# Design review: a nanobody against a DUF721 domain-containing protein

The target was a DUF721 domain-containing protein from a Saprospiraceae bacterium.

Target sequence: MKKNNEQKLNEILAEFKNQKQLKSNLIKKDIMQAWENIFGDFIKSYTLELRYIDNTVIVKLNSSSLKKELMMNRQKILDQLRQRLPELKIHDIEIR

Starting nanobody, numbered sequentially along the chain: EVQLVESGGGLVQAGGSLRLSCVASGITIGDSILAWYRQPPGNERDWVATILGRVTFYADSVKGRFTVSRDNAKNTLYLQMNSLEPEDTATYYCWDADYNIWGQGTLVTVSS

Co-folded model of the target and the binder:
Amino acid sequence: MKKNNEQKLNEILAEFKNQKQLKSNLIKKDIMQAWENIFGDFIKSYTLELRYIDNTVIVKLNSSSLKKELMMNRQKILDQLRQRLPELKIHDIEIR
Amino acid sequence: EVQLVESGGGLVQAGGSLRLSCVASGITIGDSILAWYRQPPGNERDWVATILGRVTFYADSVKGRFTVSRDNAKNTLYLQMNSLEPEDTATYYCWDADYNIWGQGTLVTVSS
């Protein structure tokens, strides 16, 4: 069957979206691995969510004492993330 | 020159206690993120405990029995292990996350 131009365009757009989602997932995985390397693997069970939006790493934690301690050391953590993932050009970290 | 050295391991009966020490040289452990890991015979290395600033975290399997602490004046990390079980048998390693260095390990054997 011969595809029309609209069907071909829709297929190209769908593949572009798949590539963008795959890249986003790989970036999240790399950041999570760096996060675990900074703190050790214990941090995984305390990390509810990790997102990367607008060159900002957003981490949601399930412990108020851990949040407080990490917020006090926010710049050191940001520097460690930048050192480990220089290609991402991380601008900021938010600890929630 | 830069090293972590564990000590205090040995053979102990179930229900007993041991205190492990990890002395740092060539670095200052002051504000480092510090952890204890253990590797049971024939198994992967497992996380045991972490001290980060003033807060401590423990694996579920050791919670309530083990206590991690730090003496900055002695540049030493400690692990107090109480109510030891045969499942605690392992080589115990200290880790300084900031410098990414490990000690050589100290063997703990808990007999039933």
């Amino acid at each position: 069957m011969k595809k029309n131009n609209e069907q071909k365009l829709n297929e190209i757009l769908a593949e572009f979206k798949n590539q963008k989602q795959l890249k986003s997932n790989l970036i999240k995985k790399d950041i999570m691995q760096a996060w675990e390397n900074i703190f050790g693997d214990f941090i995984k069970s305390y990390t509810l969510e990790l997102r990367y939006i607008d060159n900002t790493v957003i981490v949601k934690l399930n412990s108020s004492s851990l949040k407080k301690e990490l917020m006090m050391n926010r710049q050191k953590i940001l520097d460690q993330l930048r050192q480990r993932l220089p290609e991402l050009k991380i601008h900021d970290i938010e600890i929630r | 020159e830069v090293q972590l050295v564990e000590s205090g391991g040995g053979l102990v009966q179930a229900g007993g206690s041991l205190r492990l020490s990890c002395v740092a040289s060539g670095i200052t452990i002051g504000d480092s993120i510090l952890a204890w890991y253990r590797q049971p015979p024939g198994n992967e290395r497992d996380w045991v405990a972490t001290i980060l600033g003033r807060v401590t975290f423990y694996a579920d399997s050791v919670k309530g029995r083990f206590t991690v602490s730090r003496d900055n004046a002695k540049n030493t990390l400690y692990l107090q292990m109480n109510s030891l079980e045969p499942e605690d048998t392992a080589t115990y390693y200290c880790w300084d996350a900031d410098y990414n260095i490990w000690g050589q390990g100290t063997l703990v054997t808990v007999s039933s």

All structures and outcomes described here were computed, and none was measured.

## Step 1: R54Y

The nanobody's R54, in CDR2, only grazed the target's E69. The short version for R54Y: likely worse binding than the parent, the best design so far and at this point the starting sequence. The variant could not be placed reliably on the target, and it was dropped. Losing a positive charge beside a glutamate may have contributed.

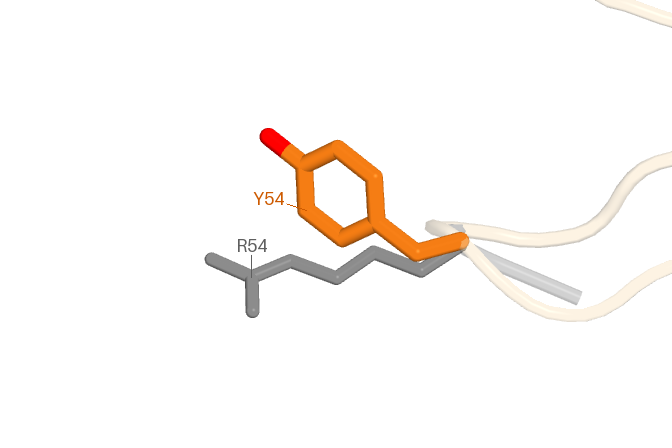
R54Y, with no target residue near enough to draw; close-ups show the old side chain in gray, the new one in orange and target residues in blue. Here and below, any dashes link polar atoms that lie close in one sampled model; the text follows the consensus of the predictions, so the two can differ.

## Step 2: A97S

A97, in CDR3, made marginal contact with the target's I38 and R84. The modeled complex suggested that A97S loosened binding relative to the parent, which was kept. No dependable binding pose emerged, and alanine's faint contacts did not explain the cost of an added hydroxyl.

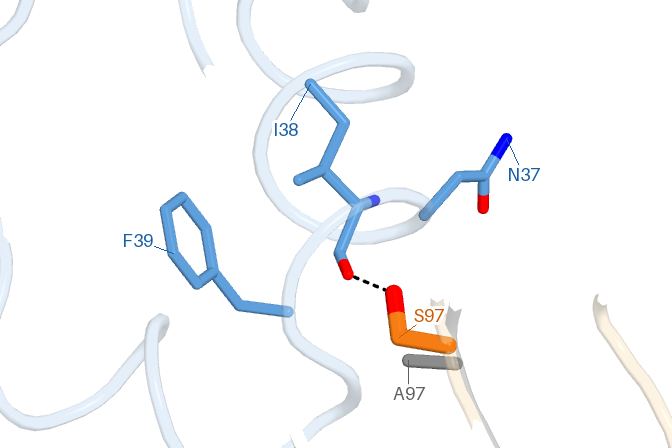
A97S with target residues N37, I38 and F39.

## Step 3: F57D

F57, in CDR2, rested against the target's F42, Y46 and L66. F57D yielded a binder predicted to grip the target far less firmly than the parent, and it was discarded. Its position on the target was uncertain. A short, charged aspartate probably could neither cover this hydrophobic patch nor shed its water cheaply there.

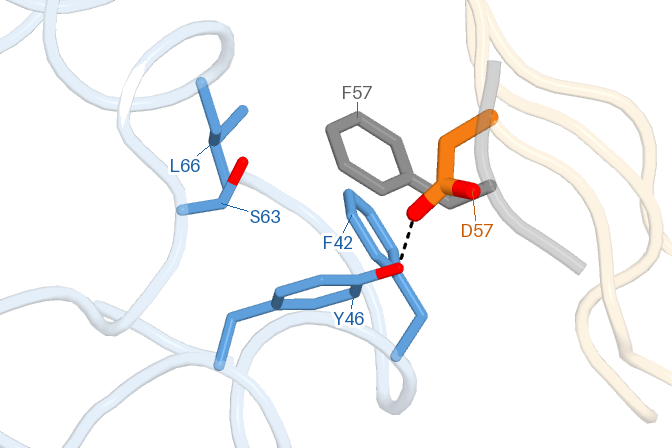
F57D with target residues F42, Y46, S63 and L66.

## Step 4: G53S/R54K/F57V

In CDR2, G53 and R54 brushed the target's E69, while F57 covered its F42, Y46 and L66. In the G53S/R54K/F57V variant, the predicted interaction was weakened, so the parent stayed. No reliable pose was found. Valine may have been too small to replace the ring, but the three mutations could not be judged separately.

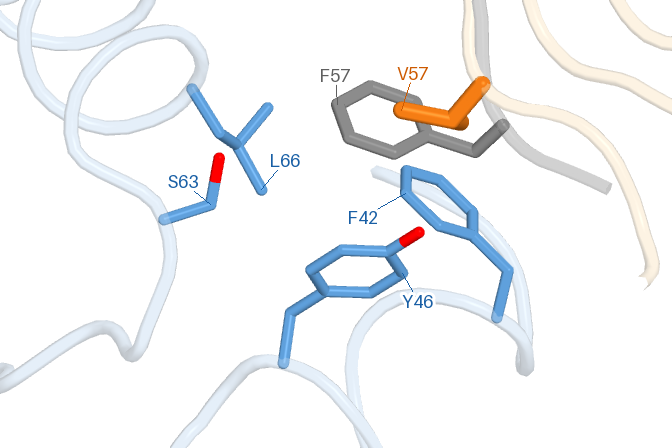
F57V with target residues F42, Y46, S63 and L66.

## Step 5: R54E/V55A/A97G

R54 lightly touched the target's E69, V55 in CDR2 lay against S65 and E69, and A97 skimmed I38 and R84. For the R54E/V55A/A97G variant, expected binding was on par with the parent's, and the parent was retained.

E54 still grazed the target's E69, A55 packed on E69 alone, and G97 brushed only I38. The nanobody's L52 also lost its packing against target F39. A tolerated charge reversal suggested that R54's charge was not essential in this background, so charge alone was unlikely to explain R54Y.

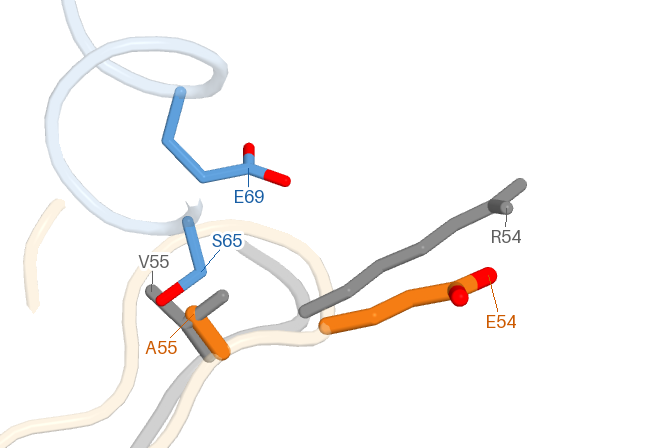
V55A and R54E with target residues S65 and E69.

## Step 6: D31T/A97H/D98Y

D31 in CDR1 just reached the target's K76, A97 sat lightly by I38 and R84, and D98 in CDR3 formed a salt bridge with K76. The short version for D31T/A97H/D98Y: probably worse binding than the parent. The variant had no trustworthy pose and was set aside. Removing both acids near the lysine was a plausible cause, as was the added bulk in CDR3.

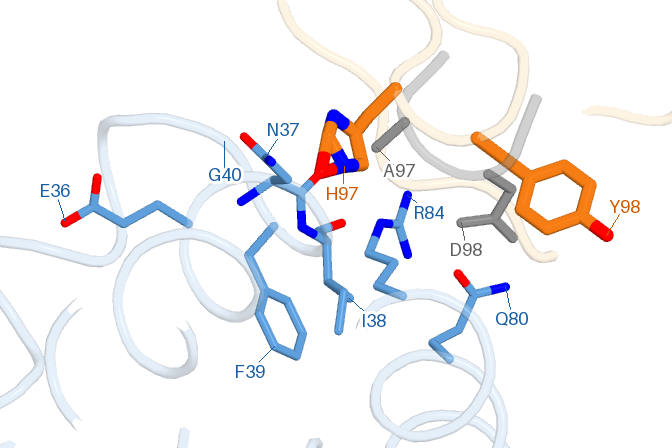
A97H and D98Y with nearby target residues, including I38, F39, Q80 and R84.

## Step 7: D31N/S32D/V55A

In CDR1, D31 grazed the target's K76 and S32 had no consistent target contact, while V55 leaned on the target's S65 and E69. The modeled complex suggested that D31N/S32D/V55A tightened binding, and this variant became the parent.

Neither N31 nor D32 touched the target steadily, and A55 only skimmed S65 and E69. The gain appeared at the unmutated R54, which made a backbone hydrogen bond to target E69. The smaller alanine may have let CDR2 settle closer, but V55A had also been part of the neutral step 5, and no single mutation could be credited.

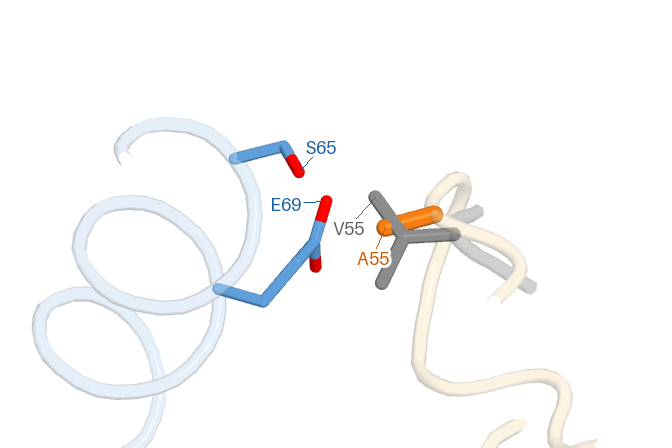
V55A with target residues S65 and E69.

## Step 8: F57L

In the new parent, F57 still lay on the target's F42, Y46 and L66. F57L yielded a binder expected to hold the target far less firmly, and it was not kept. The prediction settled on no reliable pose. Since leucine is also hydrophobic, the patch seemed to need the breadth and flatness of an aromatic ring as well.

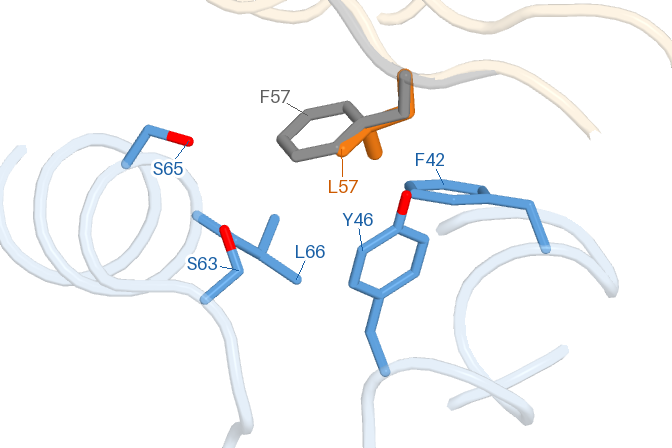
F57L, laid onto the earlier design's pose, with target residues F42, Y46, S63, S65 and L66.

## Step 9: G53R

G53 made only glancing contact with the target's E69. In the G53R variant, the predicted interaction was greatly weakened, leaving the parent in place. No convincing complex was obtained, although arginine could in principle pair with the glutamate. The loop may have depended on glycine's backbone freedom or lacked room for a side chain.

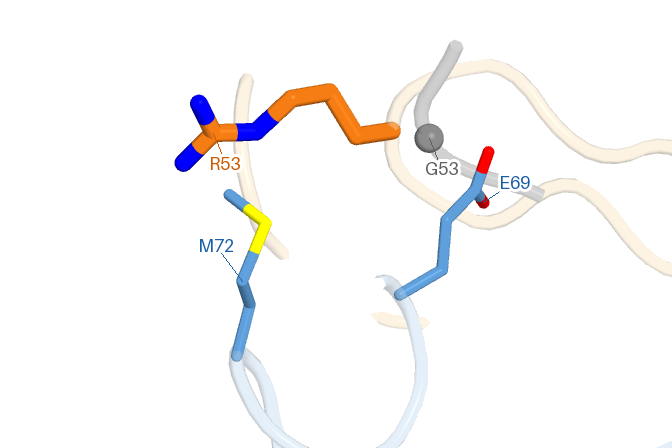
G53R with target residues E69 and M72.

## Step 10: I33W

I33, in CDR1, packed against the target's F39. For the I33W variant, binding was expected to match the parent's, and the mutation was not carried forward.

W33 spread across the target's I38, F39, N73, K76 and I77, but the nanobody's L52 lost its packing on E69 and L70. The large ring appeared to gain surface for CDR1 at the expense of CDR2.

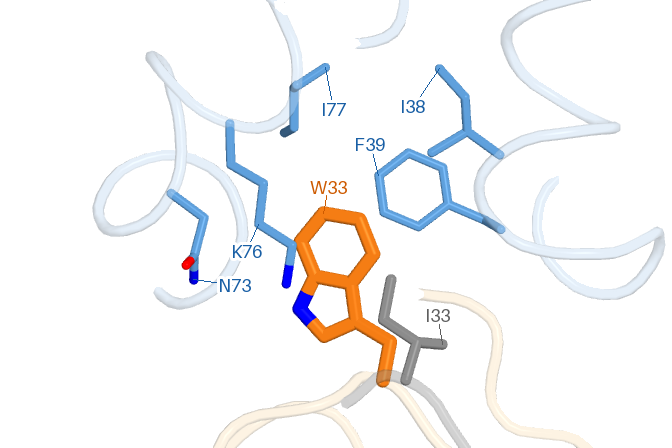
I33W with target residues I38, F39, N73, K76 and I77.

## Step 11: T50M

T50, in CDR2, sat against the target's F42. The short version for T50M: likely much worse binding than the parent. The variant could not be positioned with confidence and was dropped. The nanobody's W47 and F57 also bordered target F42, so the longer methionine may have crowded a site that was already filled.

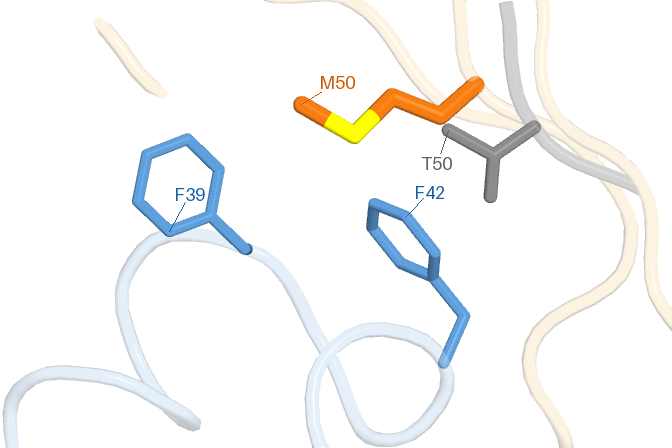
T50M with target residues F39 and F42.

## Step 12: N31Q/R54S/F57Y

N31 had no stable target contact, R54 made its backbone hydrogen bond to the target's E69, and F57 covered F42, Y46 and L66. Modeling suggested that N31Q/R54S/F57Y loosened binding greatly, and the parent stood. The pose was unreliable. Changing two CDR2 contact residues together may have unsettled the loop, though this step could not apportion the loss.

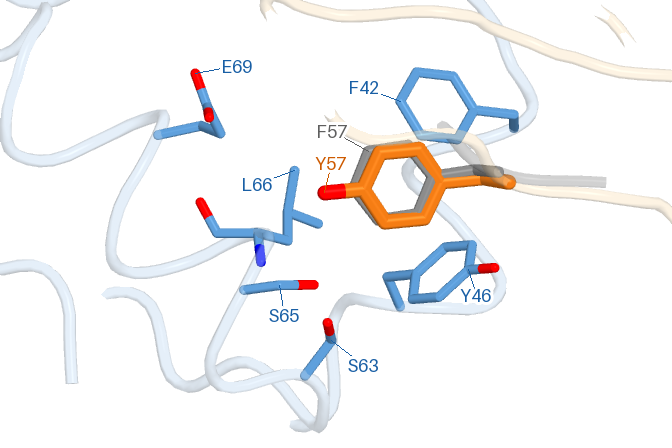
F57Y with target residues F42, Y46, S63, S65, L66 and E69.

## Step 13: I33T

I33 was still packed against the target's F39. I33T yielded a binder predicted to grip more firmly than the parent, which it replaced.

T33 only brushed target F39, but the nanobody's R54 gained packing against target M72. Threonine keeps isoleucine's branched shape with less bulk, which may have let CDR2 seat better. This fitted I33W, where extra bulk had cost CDR2 contacts.

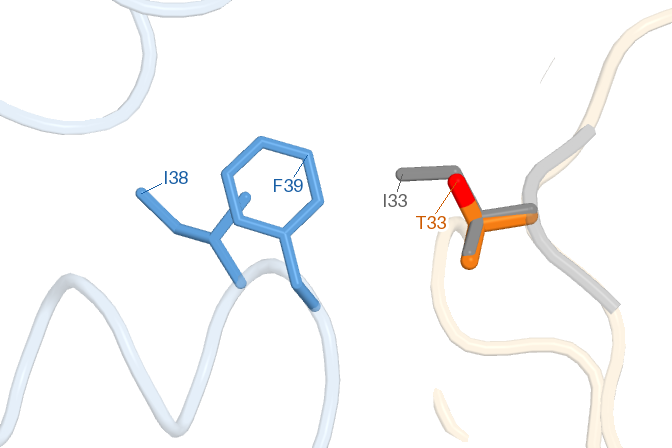
I33T with target residues I38 and F39.

## Step 14: F57Y

F57 continued to rest on the target's F42, Y46 and L66. In the F57Y variant, the computed interaction was weakened, so phenylalanine was retained.

Y57 packed on the same residues, but R54 lost its backbone hydrogen bond to target E69. The ring apparently preserved the local fit, while the added hydroxyl may have nudged CDR2 out of position.

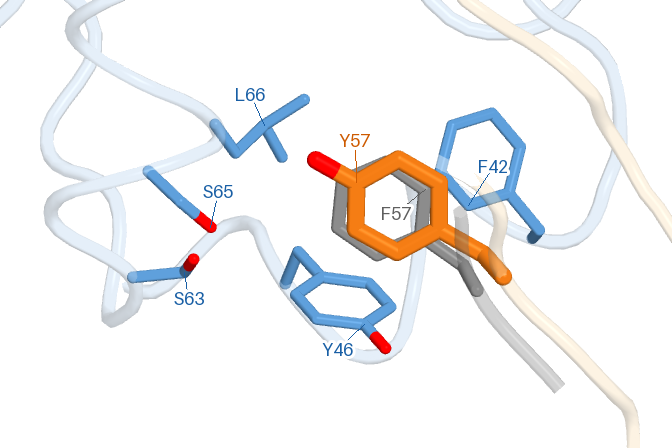
F57Y with target residues F42, Y46, S63, S65 and L66.

## Step 15: L52F

L52, in CDR2, lay against the target's F39, E69 and L70. For the L52F variant, expected binding was stronger than the parent's, and the mutation was adopted.

F52 kept those contacts and extended to the target's L66, N73 and I77. In CDR1, N31 gained a hydrogen bond to target N73 and a backbone hydrogen bond to K76, and T33 now packed on F39. The ring probably filled a largely hydrophobic space between the target's helices better than leucine had, helping CDR1 settle beside it.

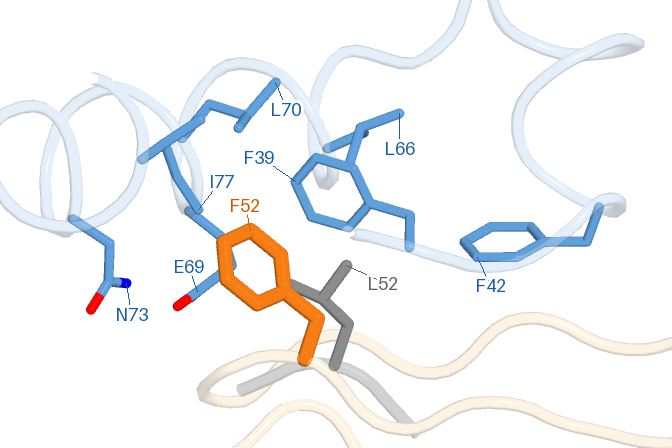
L52F with target residues F39, F42, L66, E69, L70, N73 and I77.

## Step 16: D32I/T33S/F57R

D32 grazed the target's K76, T33 packed against F39, and F57 covered F42, Y46 and L66. The short version for D32I/T33S/F57R: likely far worse binding than the parent. It had no dependable pose and was discarded. A charge on the hydrophobic patch was the leading suspect, given F57D, but the CDR1 mutations may have contributed.

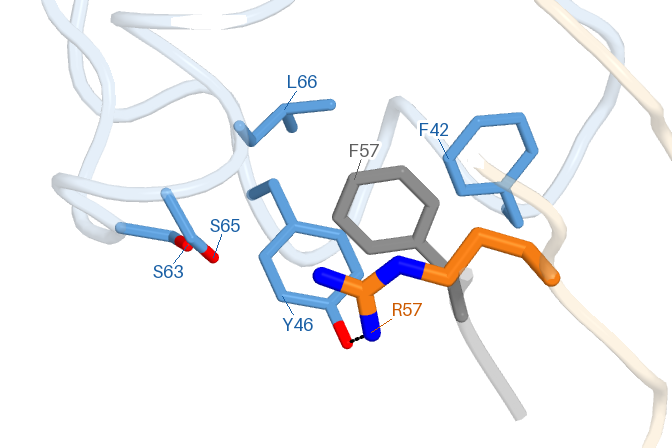
F57R with target residues F42, Y46, S63, S65 and L66.

## Step 17: N31D/F52L/R54K

N31 hydrogen-bonded to the target's N73 and K76, and F52 contacted F39, L66, E69, L70, N73 and I77. R54 by now had a salt bridge to target E69, alongside its backbone hydrogen bond and its packing on M72. The modeled complex suggested that N31D/F52L/R54K loosened binding, and the parent was kept.

D31 had no steady contact, L52 reached only the target's F39, E69 and L70, and K54 kept just the backbone hydrogen bond. T33 also lost its packing on F39. Reversing L52F probably explained part of the loss, although the other mutations were not isolated.

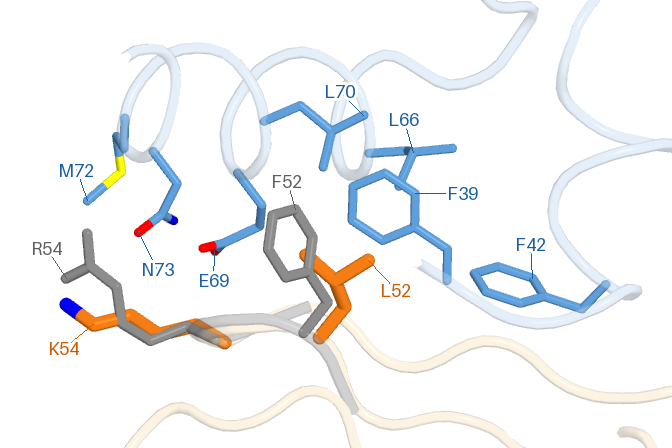
F52L and R54K with target residues F39, F42, L66, E69, L70, M72 and N73.

## The resulting design

The best design came from step 15 and carried D31N/S32D/I33T/L52F/V55A. It was predicted to bind far better than the starting nanobody, with moderate confidence in the modeled interface.

Final sequence: EVQLVESGGGLVQAGGSLRLSCVASGITIGNDTLAWYRQPPGNERDWVATIFGRATFYADSVKGRFTVSRDNAKNTLYLQMNSLEPEDTATYYCWDADYNIWGQGTLVTVSS

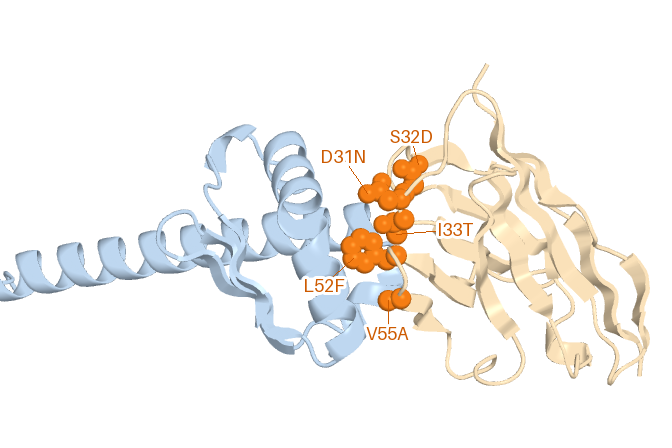
The whole final complex, with the target in pale blue, the nanobody in pale orange and side chains that differ from the start as orange spheres.

## What this target wants from a binder

The predictions favored two phenylalanines in CDR2: F57 on the target's F42, Y46 and L66, and F52 on the surface formed by F39, L66, E69, L70, N73 and I77. Around them they favored compact residues, namely T33 against target F39, T50 against F42 and glycine at 53. A55, against target S65, was favored only in combination. The nanobody's W47 on target F42, W95 on F39 and G40, and Y37 hydrogen-bonded to D41 were never varied.

Polar contacts completed the modeled interface, with N31 bonding to the target's N73 and K76, R54 pairing with E69 and lying on M72, and D98 forming a salt bridge with K76. The case for these side chains was less direct, since most mutations there came in groups.

The predictions disfavored every replacement tried for F57, even tyrosine, as well as methionine at 50, arginine at 53, tyrosine at 54 and serine at 97. Tryptophan at 33 brought no net gain. Overall, they favored added bulk where it filled space without pulling the neighboring loop off the target.